Scientist: The target is a DUF541 domain-containing protein from Haloferax, or possibly one domain of it, and the binder is a 73-residue miniprotein.

Target: MQEGTVTTTATGRVRAKPENARISVRMRSEADSATEARDDVTDQSASVIDALLTSGLDESSIRQVNVQVKDNRGAFDEPLEYDYEAKETFVVRCDLEKASDTVVTLVDAGAYVEFVEYGFSEERRERLKSRALGDAMDKSRSRADSIAQAADCELGAVRSVTTEEVDTTSSGMQDIVEESLGFDSSRELDPGRIVVTAGVRARYQLQSTADD

Starting binder: SSSKKSLILKLEGKNKKGKEFVILIFEGERFIILNEKYQNKRGDYTVRIRIFPKDTKNILEIAYEIFDAYKEQ

Where does the binder sit?

Colleague: Its fourth strand pairs with the target's backbone at V116 and V195. Other side chains meet the target's V103 and V107 helix and a helix and loop spanning V177 to L189. All structures and outcomes here are computed, not measured.

Scientist: The first trial is E36D. The binder's E36, in strand 3, grazes the target's F183. Is it predicted to bind less well than the starting design, the current lead?

Colleague: Yes, weaker binding is predicted, with no reliable placement. So faint a contact doesn't explain the loss.

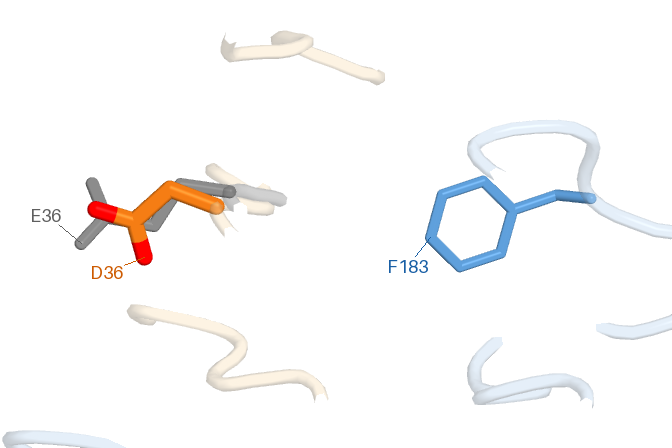
E36D beside the target's F183, with the old side chain gray, the new one orange and target residues blue. Dashes in these pictures mark polar contacts in a single prediction; some don't hold up in repeat predictions, and the text doesn't count them.

Scientist: Next come E20V, E36L and Y38K. The binder's E20 rests on the target's F183, E36 brushes it, and Y38 hydrogen-bonds to the target's E117. How does predicted binding shift, if at all?

Colleague: It is predicted to shift downward, and the pose is uncertain. Losing tyrosine's hydrogen bond may matter, but no mutation is isolated.

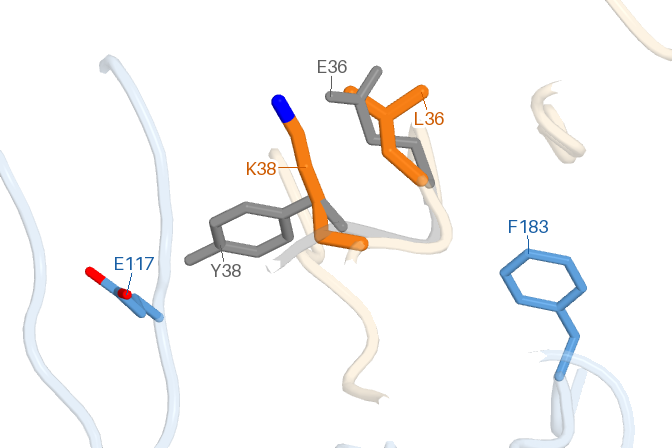
Y38K and E36L overlaid on the earlier pose, near the target's E117 and F183.

Scientist: Take F21L, Q39L and R48E. F21 and Q39 skim the target's F183 and V166 respectively, while R48, in strand 4, lies against its F115. Better or worse?

Colleague: Worse, by prediction, without a dependable pose. Glutamate might suit this acidic target poorly, though any of the three could be responsible.

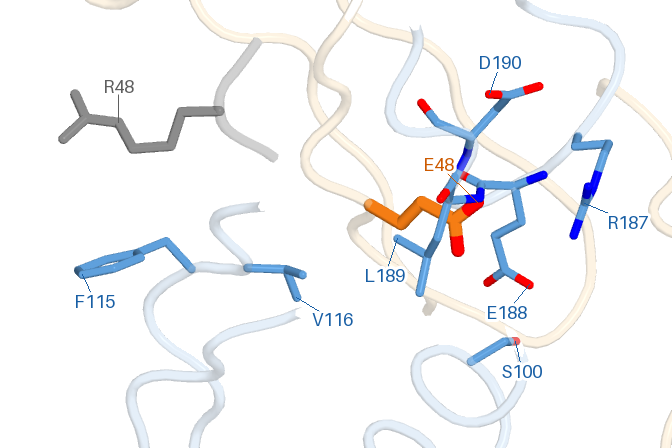
R48E overlaid on the earlier pose, near the target's F115, V116 and E188.

Scientist: F31, in strand 3, sits against the target's V107. Is F31N predicted to make a weaker binder?

Colleague: Yes, a weaker one is predicted, with no settled position. A small polar amide probably cannot replace the ring's hydrophobic contact.

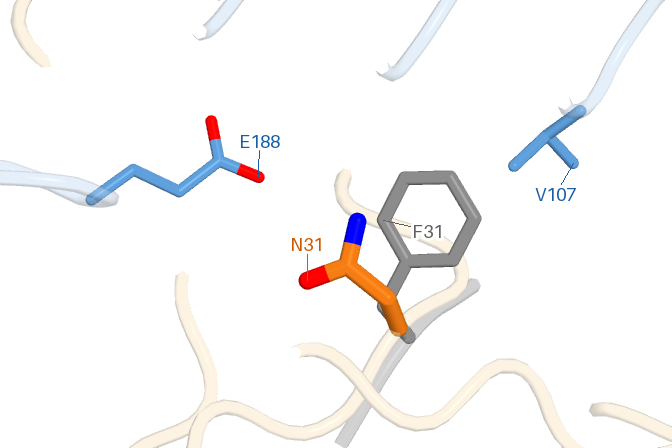
F31N overlaid on the earlier pose, with the target's V107 and E188.

Scientist: Now K10G, L24E and Y38E. K10 and L24 touch the target's S185, and Y38 bonds to its E117. Is computed binding unchanged?

Colleague: No, predicted binding goes down, and the placement is unclear. Added acids may be repelled and glycine may loosen strand 1, but those effects can't be separated.

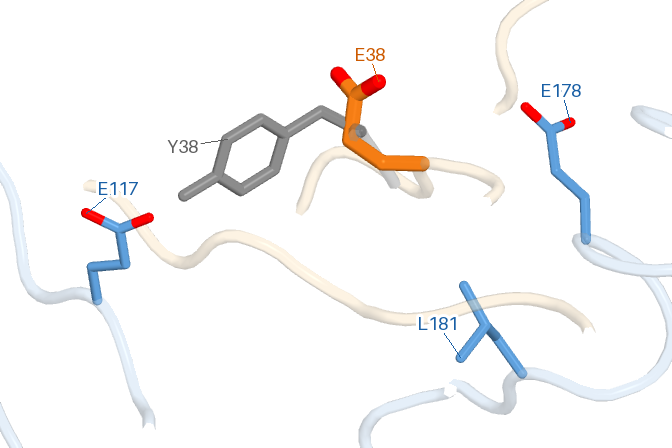
Y38E overlaid on the earlier pose, near the target's E117, E178 and L181.

Scientist: I33, in strand 3, leans on the target's E188. Is I33H modelled as a gain-of-binding variant?

Colleague: No, it is predicted to lose binding, and no trustworthy pose emerges. A polar ring may fit poorly where an aliphatic side chain packs.

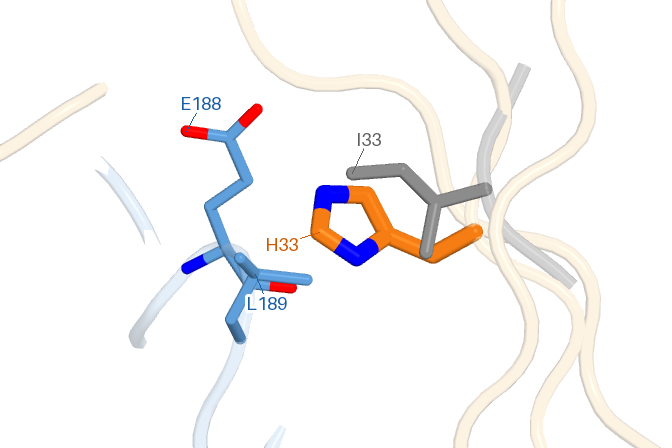
I33H overlaid on the earlier pose, beside the target's E188 and L189.

Scientist: Consider F31M, R42Y and R48K. F31 touches the target's V107 and R48 its F115, while loop residue R42 forms a salt bridge with its E122. Is this variant expected to bind less well?

Colleague: Yes, weaker binding is predicted, with the docking unresolved. Tyrosine cannot keep that salt bridge, one possible cause among three mutations.

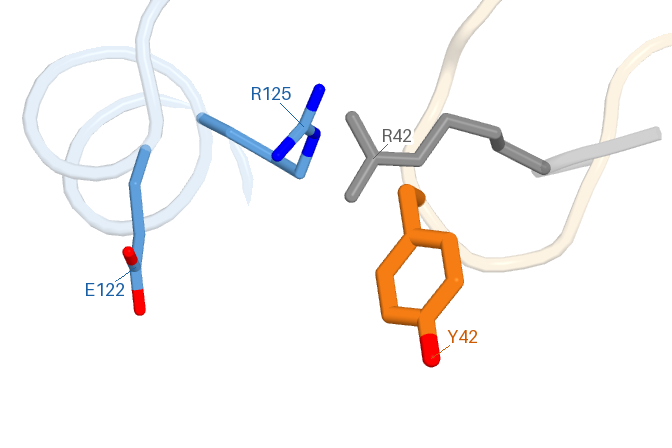
R42Y near the target's E122 and R125.

Scientist: F26, in strand 2, lies against the target's R187 and E188. How does F26N shift modelled binding?

Colleague: Downward in the prediction, with no firm pose. Asparagine probably offers too little surface to cover that loop.

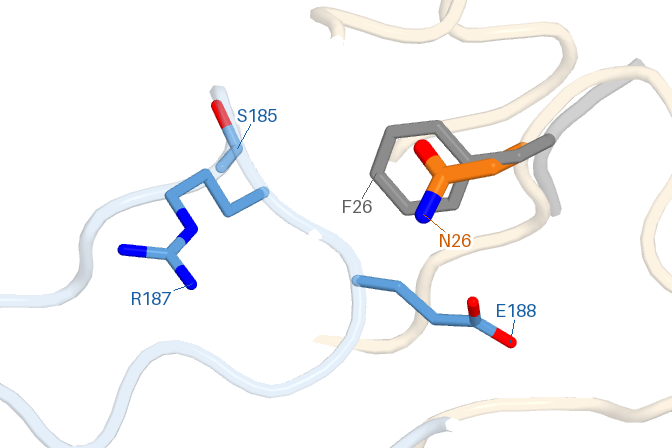
F26N overlaid on the earlier pose, with the target's S185, R187 and E188.

Scientist: The binder's loop residue E29 touches the target's E188, a like charge. Is E29H better or worse?

Colleague: Neither; predicted binding looks about equal. H29 hydrogen-bonds to E188, but the binder's K5 loses its salt bridge there, perhaps offsetting the benefit. The starting design remains the current lead.

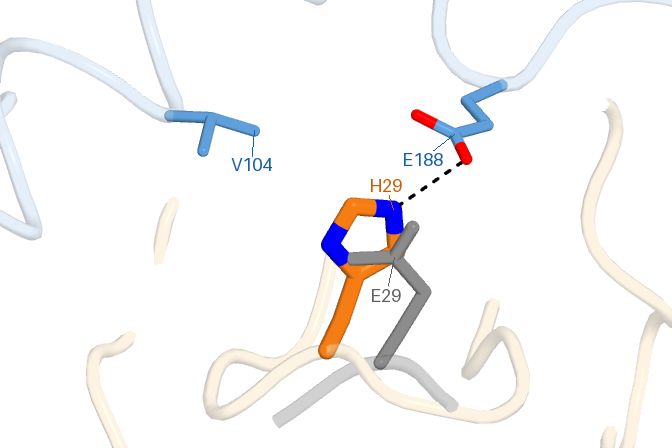
E29H with the target's V104 and E188.

Scientist: Back to I33, resting on the target's E188. Is I33L expected to make a weaker binder?

Colleague: Not weaker; it is predicted to be far stronger, and becomes the current lead. L33 still touches E188, but the pose shifts. The binder's E20 and V22 trade the target's F183 for M173, and L7 reaches its L181. Leucine stays aliphatic, unlike histidine, and its different branching may permit this reseating.

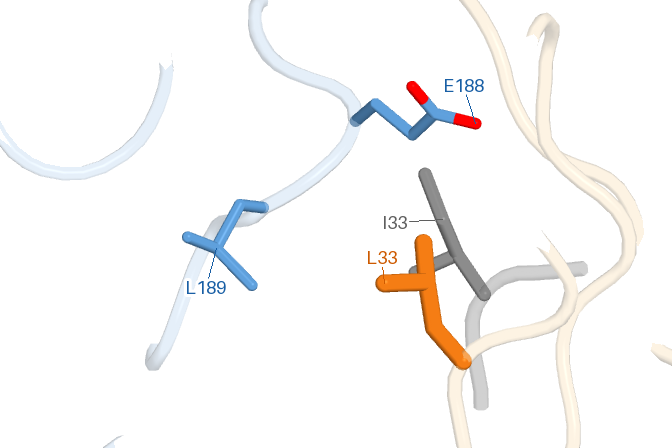
I33L beside the target's E188 and L189.

Scientist: On that background, take S3R, F26H and D44Y. S3 grazes the target's S185, and F26 now meets its L181. D44 makes a salt bridge with the target's R125 and hydrogen bonds with T197. Is modelled binding unchanged?

Colleague: No, predicted binding falls sharply, leaving no credible pose. Losing the salt bridge or the nonpolar ring could each contribute.

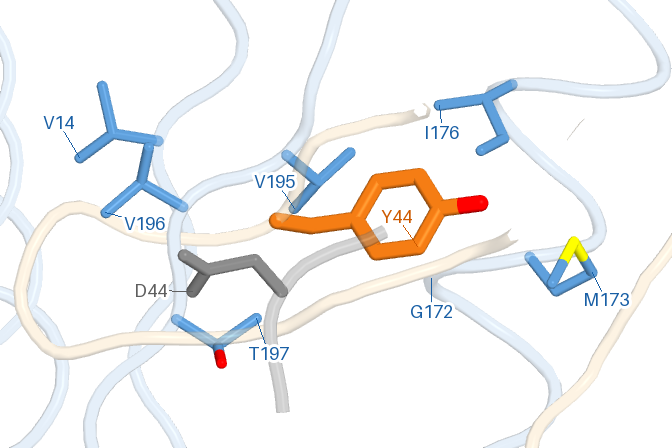
D44Y overlaid on the earlier pose, near the target's V195, V196 and T197.

Scientist: Next are K5Y, L24N and Q39R. All three positions make only glancing contact: K5 around the target's E188, L24 at its L181, and Q39 around T168. A predicted gain of binding?

Colleague: No, a large loss is predicted, and the placement is unreliable. Those light contacts don't account for it.

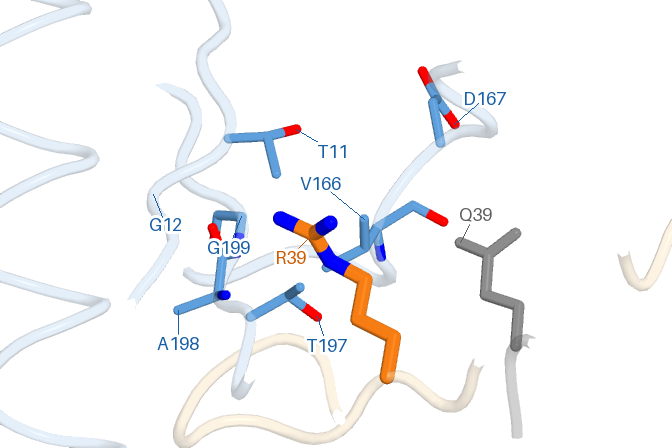
Q39R overlaid on the earlier pose, near the target's V166, D167 and T197.

Scientist: What about L7W, K19R and E20L? L7 contacts the target's L181, K19 skims its V166 and T168, and E20 meets S170 and M173. Is this variant predicted to bind less well than the current lead?

Colleague: Yes, much weaker binding is predicted, with no convincing pose. Tryptophan might crowd the interface, but it isn't tried alone.

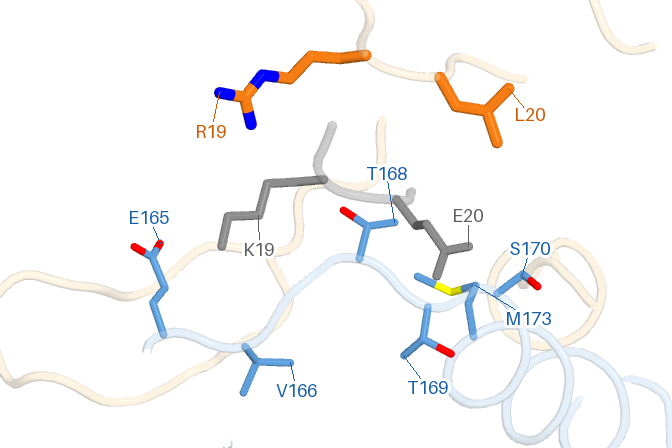
E20L and K19R overlaid on the earlier pose, near the target's T168, S170 and M173.

Scientist: Now K10F, E20P and Y45L. K10 grazes the target's V177, and E20 touches its S170 and M173. Y45 lies against the target's G172, M173 and I176, hydrogen-bonds to its T169 backbone and pairs with V195. How does computed binding shift?

Colleague: Upward, by prediction, making this the current lead. F10 covers the target's S180 and L181, and P20 meets G172, M173 and I176. L45 touches D175 and I176 and keeps the V195 pairing. The binder's K4 and K5 also gain backbone bonds to the target's S185. Nonpolar side chains plausibly suit this helix face, though the credit belongs to the set.

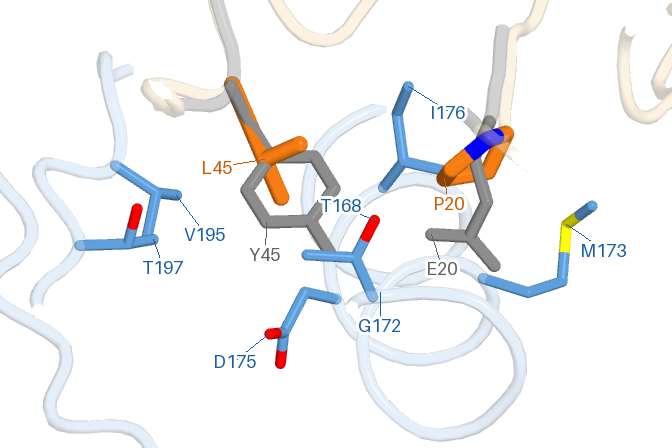
Y45L and E20P with the target's G172, M173, I176 and V195.

Scientist: Then K19A, R30K and I49L. K19 brushes the target's T168, and R30 forms a salt bridge with its D108. I49 pairs with the target's V116 backbone and touches Y118. Better or worse?

Colleague: Worse, as modelled. A19 still brushes T168, but K30 lacks the salt bridge, and L49 keeps its pairing while trading Y118 for L189. The binder's K4 also loses its backbone bond to S185. Any of these losses might contribute.

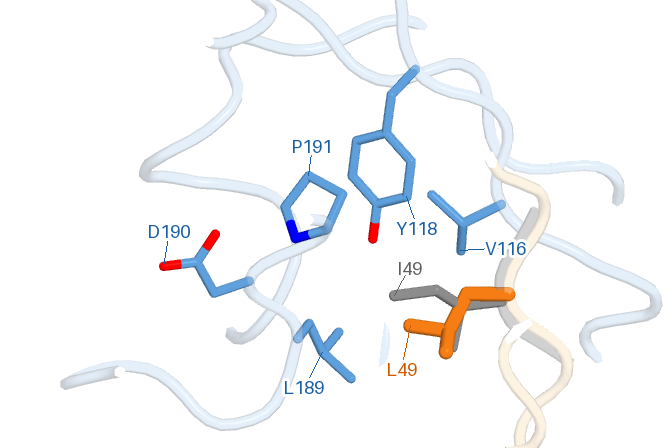
I49L near the target's V116, Y118 and L189.

Scientist: Take E29I, V47W and I49W. E29's backbone bonds to the target's E188. V47 and I49 both touch its Y118, and V47 also meets P191. Is a weaker binder predicted?

Colleague: Yes, far weaker in the prediction, with no stable placement identified. Two tryptophans may overfill the space beside the paired strands, though neither is isolated.

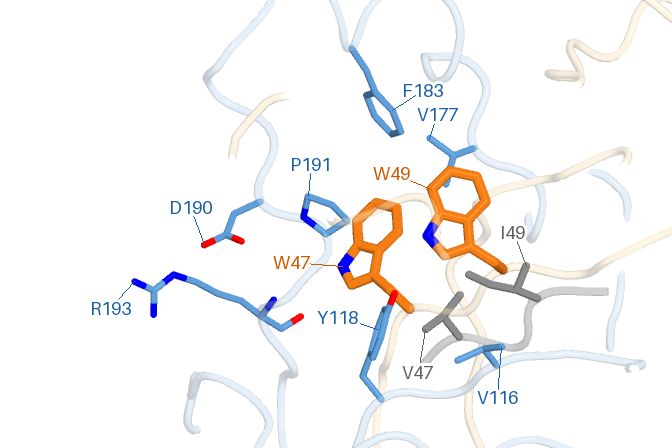
I49W and V47W near the target's V116, Y118 and P191.

Scientist: I51, in strand 4, rests on the target's L189. Does I51Q leave computed binding unchanged?

Colleague: No, predicted binding drops steeply. The pose shifts, Q51 meets the target's V107 instead, and the binder's K4 and K5 lose backbone bonds to S185 and D184. A polar amide probably cannot hold L189 as isoleucine does.

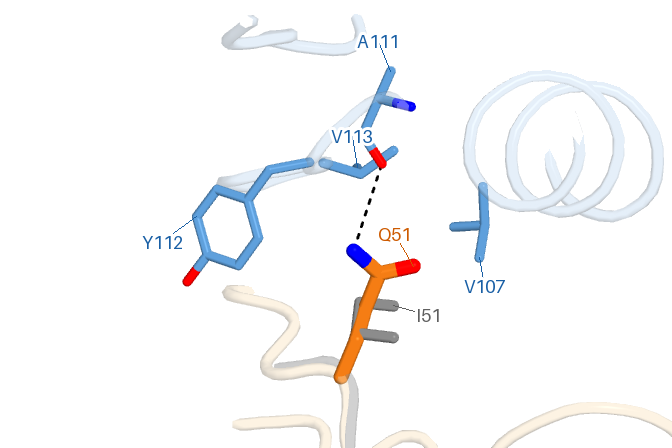
I51Q with the old binder overlaid on the new pose, near the target's V107, A111, Y112 and V113.

Scientist: Which design is best overall?

Colleague: The one carrying I33L, K10F, E20P and Y45L. It is predicted to bind far better than the start, with a confidently modelled interface.

Final binder: SSSKKSLILFLEGKNKKGKPFVILIFEGERFILLNEKYQNKRGDLTVRIRIFPKDTKNILEIAYEIFDAYKEQ

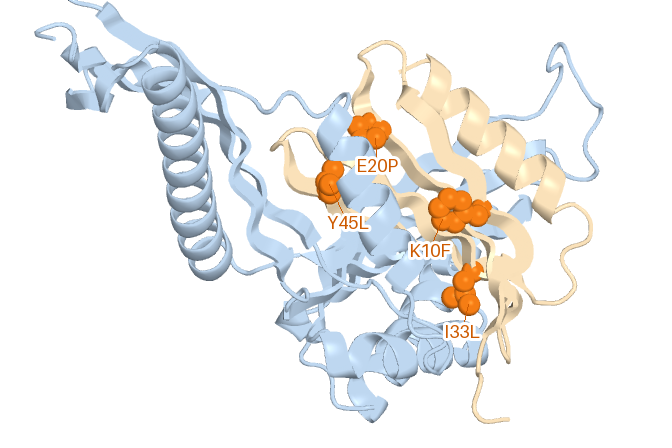
The final complex, with the target pale blue, the binder pale orange and side chains that differ from the start as orange spheres.

Scientist: So what does this target want from a binder?

Colleague: The predictions favor backbone pairing from binder positions 45 and 49 to the target's V195 and V116, flanked by hydrophobic packing. They prefer leucine at 33 against the target's E188 and L189, isoleucine at 51 on L189, and phenylalanine at 26 and 31 against F183 and V107 respectively. As a group, the binder's F10, P20 and L45 suit the target helix from G172 to L181.

The favored design also keeps salt bridges from the binder's R30, R42 and D44 to the target's D108, E122 and R125, though none is probed alone. The predictions discourage polar replacements at 26, 31, 33 and 51, shortening E36 to aspartate and, less certainly, tryptophans at 47 and 49.